Mutations in a helical minibinder modeled against a Xanthomonadaceae RNA polymerase sigma factor

Target sequence, which may be one domain of the sigma factor: MAIDQTDITECYRRIHRPLHNVLMRLLWDGPECQDIAHDAFVRVWNRAGTVDRAALDSLVYATALNLAKNRLRWLGLRRLVGMEHADAAQAEDASPGDSPALRQALSHLPQGQRIVLLLSDIAGFSTAEIAGMLAIPAGTVSSRRHTALRRLRIFLDDSDG

Starting binder sequence: MSRRERERRKRELQRRMIRLKEAVYDLQDEADRSGGEEAARLEAEVERLDDALLRAKREYFRL

The two are predicted to dock like this:
């Protein structure tokens, strides 16, 4: 099934904001998120001859998340190496849409739990869709979401103390 | 604790945090390829290592 440029433009209009919001809560780095989102759209366009129009949005998300996982591993290690400056940079780039307590709690979730939570509760994907995007069992998706919500509540309760 | 001892401890914690972070990523990749009880066990281990990483980070900033 061939998609055309109009399909990509419509997809961008539908998902660029929620995709950016998901990526920001993983990376906390506006320029990196912008680069990843653009790269994901380019990669999906370059594969247009094999893309089902109905699966376009989820394919862009899946592509962006694979790129983000690679960046997270590298950025996470780099931040540990240069540790004394990382927290100040995040404070400067804080999103006005999140409370400081929520941002801190999300940053303490393991990556796999955070990704599942963001896809289900910000991007609105079903368990089955998330399982397909991440190439993991649906049971793993459900358990990661459940654990993420429980940990988030604990962190938010501690930050009230 | 002397200044020299404090700096050595900070380096030890930093190396430990790097090893923990790498182990967490490797275990998450393995959990992604697993199912059932094996995936649940690996997920629990990821959570334990991530908590250890958080504790090491807190100690680092207290020095």
């Amino acid at each position: 099934m061939a998609i055309d440029q109009t399909d990509i433009t419509e997809c961008y209009r539908r998902i660029h904001r929620p995709l950016h919001n998901v990526l920001m809560r993983l990376l906390w780095d506006g320029p990196e998120c912008q680069d990843i989102a653009h790269d994901a759209f380019v990669r999906v366009w370059n594969r247009a001859g094999t893309v089902d129009r109905a699966a376009l949005d989820s394919l862009v998300y899946a592509t962006a998340l694979n790129l983000a996982k690679n960046r997270l591993r590298w950025l996470g290690l780099r931040r540990l190496v240069g540790m004394e400056h990382a927290d100040a940079a995040q404070a400067e780039d804080a999103s006005p849409g999140d409370s400081p307590a929520l941002r801190q709690a999300l940053s303490h979730l393991p990556q796999g739990q955070r990704i599942v939570l963001l896809l289900s509760d910000i991007a609105g994907f079903s368990t089955a869709e998330i399982a397909g995007m991440l190439a993991i069992p649906a049971g793993t998706v459900s358990s990661r979401r459940h654990t993420a919500l429980r940990r988030l509540r604990i962190f938010l309760d501690d930050s009230d103390g | 604790m002397s200044r020299r001892e404090r700096e050595r401890r900070k380096r030890e914690l930093q190396r430990r945090m790097i090893r923990l972070k790498e182990a967490v990523y490797d275990l998450q990749d393995e959990a992604d390829r697993s199912g059932g009880e094996e995936a649940a066990r690996l997920e629990a281990e990821v959570e334990r290592l991530d908590d250890a990483l958080l504790r090491a980070k807190r100690e680092y900033f207290r020095l």

The site was mostly helical. On one side, target Leu77, Leu80 and Met83 formed a nonpolar surface, with Arg73 nearby. On the other lay the stretch from His108 through Pro110 to Gln113, and the basic residues Arg144, Arg150 and Arg151. Helix 1 of the 63-residue binder ran along the leucines and Arg73, while helix 2 met His108, Pro110 and the basic patch and reached Met83 near its end. All structures were computed rather than measured, so every effect on binding described here is a prediction.

Each mutant was made from, and compared with, the baseline, meaning the most favorable design at that point. Mutated positions always belong to the binder.

Tyr60→Ile was predicted to destabilize the complex. Near the end of helix 2, the tyrosine had rested against target Met83. The mutant could not be placed reliably on the target, so its contacts were unknown. Isoleucine is shorter and branches close to the backbone, and it may have been a poor substitute for a broad ring against the flexible methionine. The starting design remained the baseline.

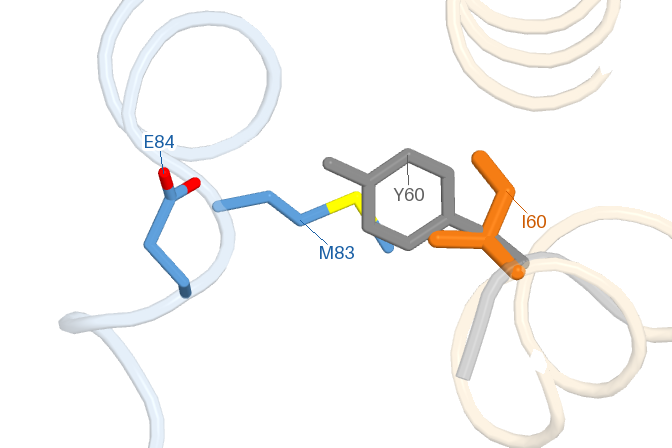
Tyr60→Ile, overlaid on the earlier design's pose, near target Met83 and Glu84, with the old side chain in gray, the new one in orange and target residues in blue. These views use one predicted model apiece and draw its polar contacts as dashes; the description keeps to bonds found in a majority of the models.

Asp29→Ser was also predicted to destabilize the complex and was not kept. The helix 1 aspartate had only grazed target Arg73, and the mutant gave no dependable binding geometry. So light a contact explained little, although a negative charge near the arginine may have helped even without close pairing.

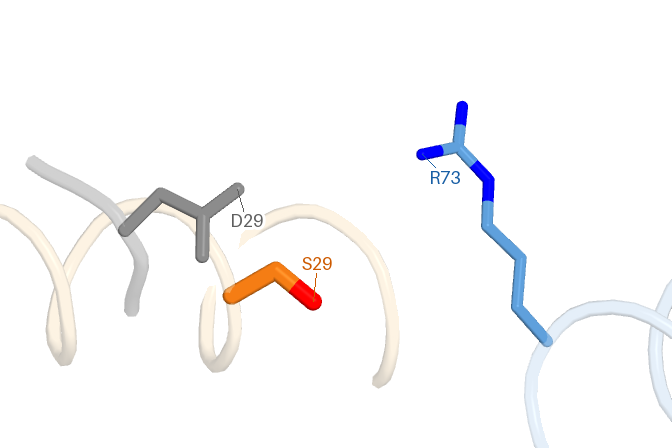
Asp29→Ser beside target Arg73.

For Gln14→Met/Glu43→Gly, the prediction was a less stable complex, and the pair was discarded. Gln14 in helix 1 had hydrogen-bonded to the backbone of target Leu80 and Val81, while Glu43 in helix 2 had lain against target Arg144 and formed a salt bridge with it. The mutant's placement was uncertain, but methionine lacks the amide's hydrogen-bond donor, and glycine removes the charge and tends to loosen a helix. Either mutation could have been responsible.

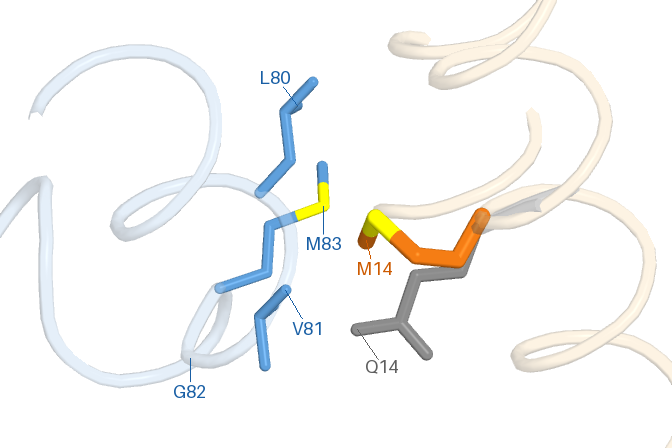
Gln14→Met, superimposed on the earlier design's pose, with target Leu80, Val81, Gly82 and Met83.

Gln28→Met was predicted to destabilize the complex, leaving the baseline unchanged. From helix 1, the glutamine had made only glancing contact with target Pro110, Gln111, Gly112 and Arg144. No trustworthy model of the mutant complex emerged. A nonpolar side chain was plausibly ill suited to a spot bordered by backbone polar groups and an arginine.

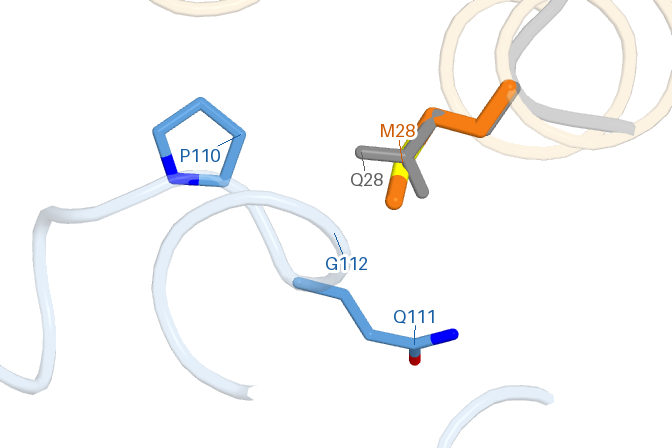
Gln28→Met, laid over the earlier design's pose, next to target Pro110, Gln111 and Gly112.

Gln28→Glu/Phe61→Gln was predicted to stabilize the complex. Where the glutamine had merely brushed the target, Glu28 hydrogen-bonded to the backbone of Gly112. At the end of helix 2, Phe61 had touched target Met83, whereas Gln61 made no lasting contact. The surroundings of target Arg73 also shifted: its salt bridge passed from binder Asp26 to Asp29, and binder Tyr25 exchanged a hydrogen bond to the target Leu72 backbone for a backbone hydrogen bond with Arg73. A carboxylate is a good acceptor for a backbone NH and suits a basic neighborhood, which made Glu28 a plausible contributor, but the two mutations were not separated. Both entered the baseline.

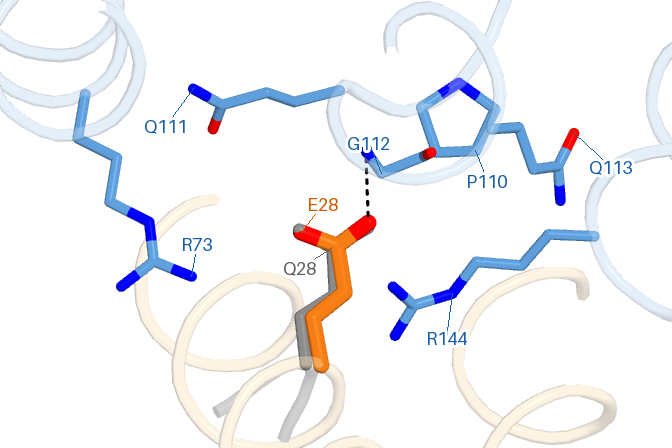
Gln28→Glu among target Arg73, Pro110, Gln111, Gly112, Gln113 and Arg144.

A loss of stability was predicted for Glu22→Gln/Tyr60→Asp, which was set aside. Glu22 in helix 1 had leaned on target Leu77, and Tyr60 on Met83. The model did not settle on a clear arrangement for the mutant. Glutamine preserves the shape of glutamate but not its charge, while aspartate puts a small charged group where a ring had covered a nonpolar residue. The result agreed with that of Tyr60→Ile, although a cost at position 22 could not be excluded.

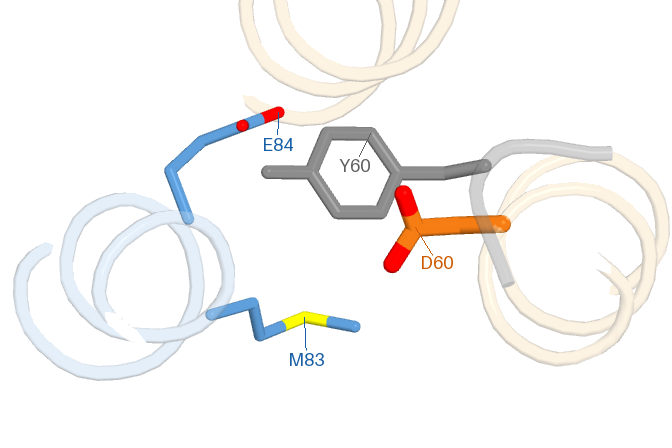
Tyr60→Asp near target Met83 and Glu84.

Ala31→Gly/Glu47→Asp was predicted to destabilize the complex and was dropped. Ala31 in helix 1 had been in marginal contact with target Thr140 and Arg144. Glu47 in helix 2 had been far more engaged, hydrogen-bonding to target Gln113, lying against Thr147 and Arg151, and forming salt bridges with Arg150 and Arg151. With no reliable structure for the mutant, the cause was unresolved. Aspartate, shorter by a methylene, may have fallen short of these partners, and glycine may have weakened helix 1.

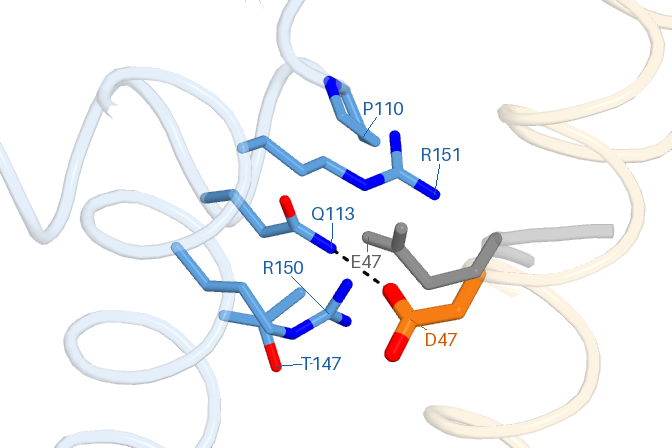
Glu47→Asp with target Pro110, Gln113, Thr147, Arg150 and Arg151.

Shortening the acid with Glu28→Asp was predicted to destabilize the complex, so the glutamate stayed. It had hydrogen-bonded to the backbone of target Gly112, whereas the mutant's binding mode was poorly defined. Because the charge was preserved, the result suggested that reach mattered at this position, although aspartate is also less favorable in a helix.

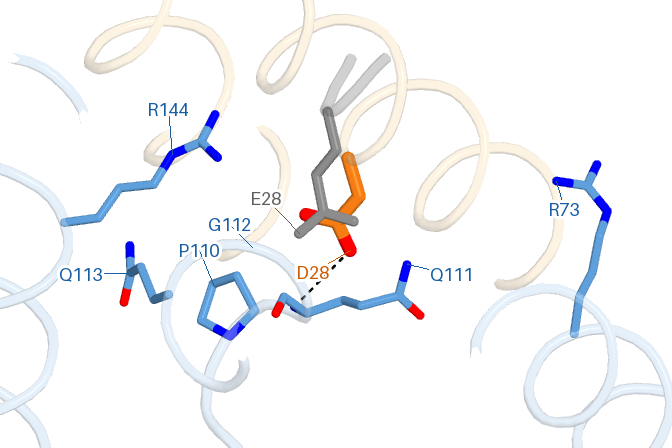
Glu28→Asp amid target Arg73, Pro110, Gln111, Gly112, Gln113 and Arg144.

Asp51→Glu was predicted to leave the stability of the complex essentially unchanged. The helix 2 aspartate had formed a salt bridge with target Arg151, and the longer glutamate held no persistent contact with the target. That bridge therefore appeared to contribute little, perhaps because other binder acids, including Glu47, already paired with the same arginine. The baseline kept Asp51.

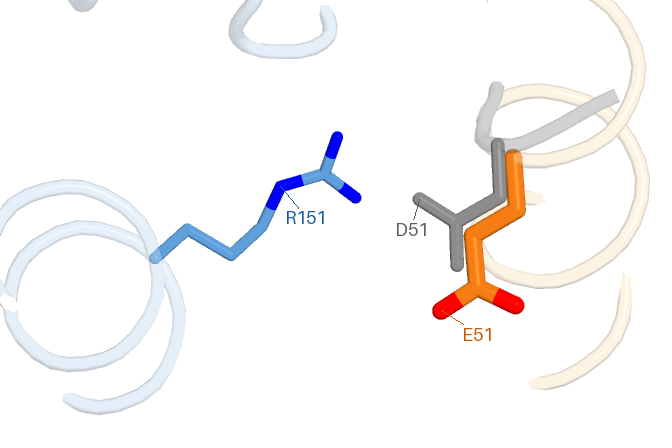
Asp51→Glu beside target Arg151.

Lys21→Ile/Glu47→Asp was predicted to destabilize the complex severely and was not retained. Lys21 in helix 1 had lain across target Leu77 and Leu80, and Glu47 had linked helix 2 to Gln113, Thr147, Arg150 and Arg151. The mutant could not be positioned with any certainty. Glu47→Asp had now appeared in two unfavorable pairs, which cast suspicion on it without isolating it. The β-branched isoleucine may also have fitted awkwardly against the target helix.

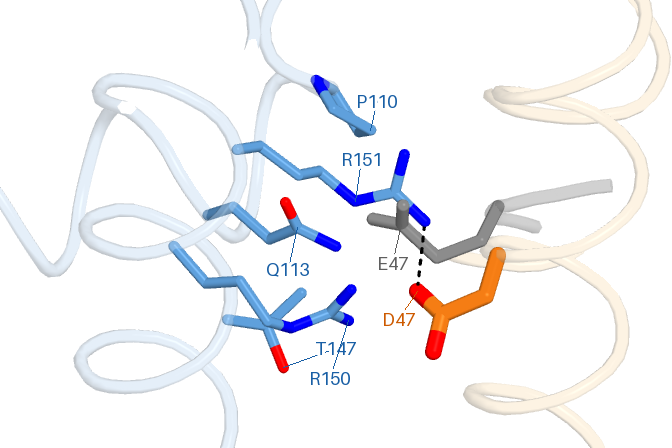
Glu47→Asp facing target Pro110, Gln113, Thr147, Arg150 and Arg151.

With Asp51→Gln, little change in stability was predicted, and the baseline stood. The salt bridge to target Arg151 gave way to a faint contact, and binder Glu47 lost its bridge to target Arg150. Together with the glutamate mutant, this suggested that position 51 did not need its ion pair or even its charge.

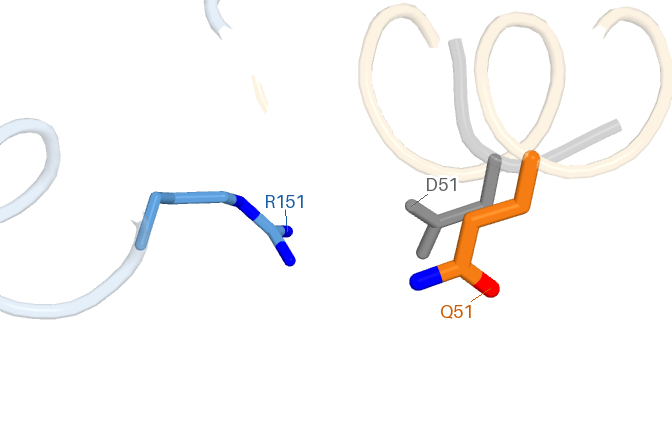
Asp51→Gln next to target Arg151.

Asp50→Phe was predicted to stabilize the complex greatly. In helix 2, the aspartate had touched target Pro110 and formed a salt bridge with Arg151. The phenylalanine gave up that bridge and spread over target His108, Leu109 and Pro110. Elsewhere, binder Asp26 regained its salt bridge with target Arg73, and Tyr25 lost its backbone hydrogen bond to that residue. Aromatic rings pair well with proline and histidine, and covering this surface probably outweighed the loss of an ion pair. The mutant became the baseline.

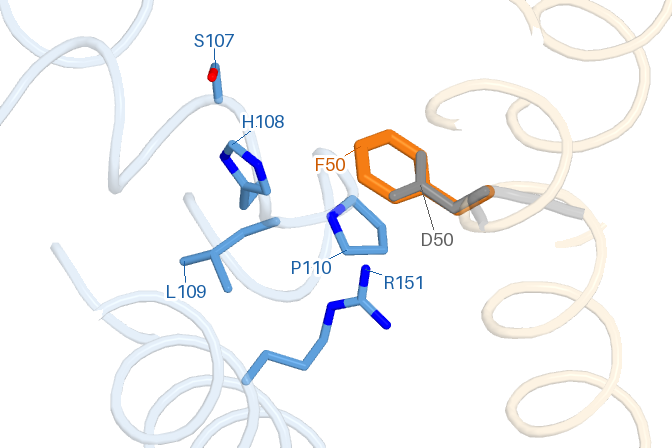
Asp50→Phe with target Ser107, His108, Leu109, Pro110 and Arg151.

In this new background, Glu28→Asp was predicted to destabilize the complex strongly and was again discarded. Glu28 had still been hydrogen-bonded to the target Gly112 backbone, and the aspartate mutant once more lacked a credible bound structure. The added contacts of Phe50 apparently did not compensate for the shorter acid.

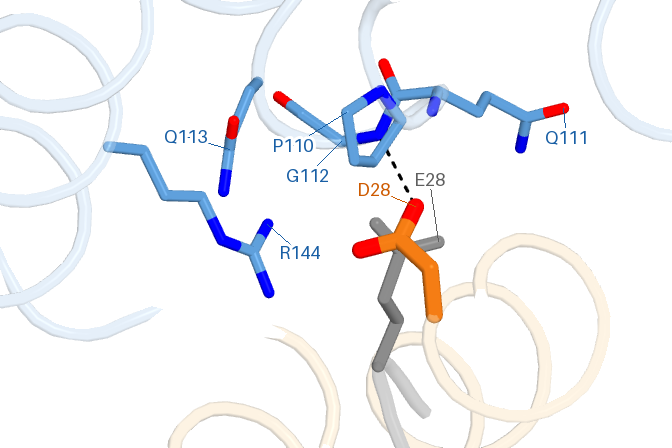
Glu28→Asp near target Pro110, Gln111, Gly112, Gln113 and Arg144.

The prediction for Lys21→Leu was a more stable complex. In the current baseline, the lysine had contacted target Gly76 and Leu80; leucine kept those contacts and also met Leu77. At target Arg73, binder Glu28 gained a salt bridge as Asp26 lost its own, and the backbone hydrogen bond with Tyr25 returned. Leucine probably suited the hollow left by the glycine because it supplied nonpolar bulk without bringing a charge against the target leucines. Hydrophobicity might not be sufficient, given the earlier isoleucine mutant, though that one also carried Glu47→Asp. Leu21 was carried forward.

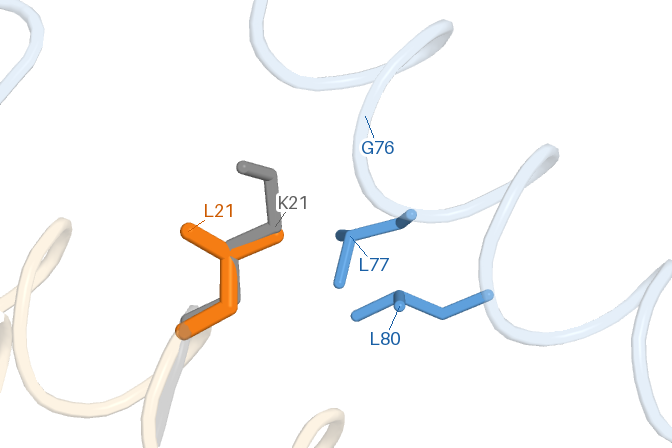
Lys21→Leu against target Gly76, Leu77 and Leu80.

Phe50→Leu was predicted to cause a large destabilization of the complex. Whereas the ring had covered target His108, Leu109 and Pro110, leucine reached only Pro110. Binder Ile18 lost contact with target Val81, Tyr25 with Gln111, and Glu28 its salt bridge with Arg73. New contacts, from binder Tyr25 to the target Leu72 backbone, Glu28 to Gln111 and Glu47 to Pro110, apparently did not make up the difference. Since both aspartate and leucine fared much worse than phenylalanine, the position seemed to need a large, flat side chain. Phe50 was retained.

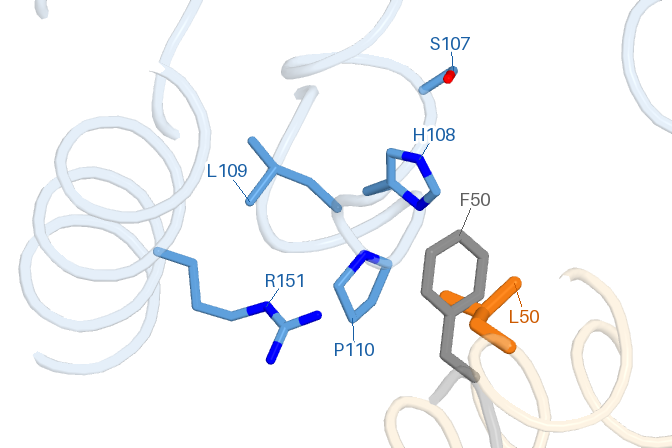
Phe50→Leu by target Ser107, His108, Leu109, Pro110 and Arg151.

Met17→Ile/Tyr25→Phe, both in helix 1, was predicted to destabilize the complex markedly and was not adopted. Ile17 contacted target Leu80 and Met83, as the methionine had. Phe25 remained against target Arg73 and Gln111 but lacked the tyrosine's contact with Leu77 and its backbone hydrogen bond with Arg73. Binder Ile18 lost target Val81, and the Arg73 salt bridge moved from Glu28 back to Asp26. Removal of the hydroxyl or the β-branching of isoleucine could have shifted the helix, but neither mutation was examined alone.

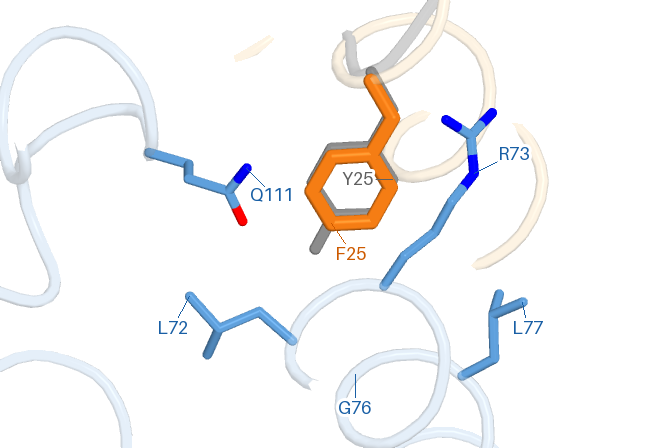
Tyr25→Phe among target Leu72, Arg73, Gly76, Leu77 and Gln111.

The best design overall carried Lys21→Leu/Gln28→Glu/Asp50→Phe/Phe61→Gln. Its modeled interface was well defined, and it was predicted to form a far more stable complex than the starting design.

Final binder sequence: MSRRERERRKRELQRRMIRLLEAVYDLEDEADRSGGEEAARLEAEVERLFDALLRAKREYQRL

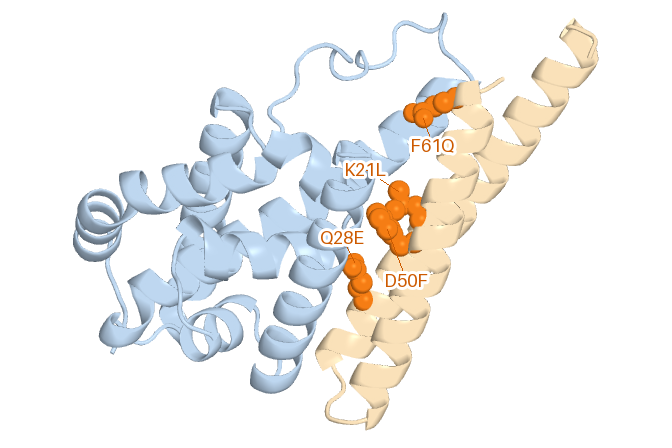
The whole final complex, with the target in pale blue, the binder in pale orange and side chains that differ from the start as orange spheres.

The predictions favored a binder that covered two patches with nonpolar side chains and placed acids of the right length among the target's arginines. The clearest preferences were for phenylalanine at binder position 50, over target His108, Leu109 and Pro110, and leucine at position 21, against Gly76, Leu77 and Leu80. Position 28 favored glutamate, which in the final model reached the Gln111 and Gly112 backbone as well as Arg73. Asp29 near Arg73 and Tyr60 on Met83 were also worth keeping. Gln14, Met17, Tyr25, Glu43 and Glu47 all contacted the target, but support for them came only from double mutants. Position 51 tolerated glutamate or glutamine, and Phe61 was dispensable, at least alongside Glu28.

The models disfavored aspartate or leucine at position 50, aspartate or methionine at 28, serine at 29 and loss of the ring at 60. Less certainly, they argued against shortening Glu47, removing the Tyr25 hydroxyl, and introducing glycine or isoleucine at the helical positions where these were tried.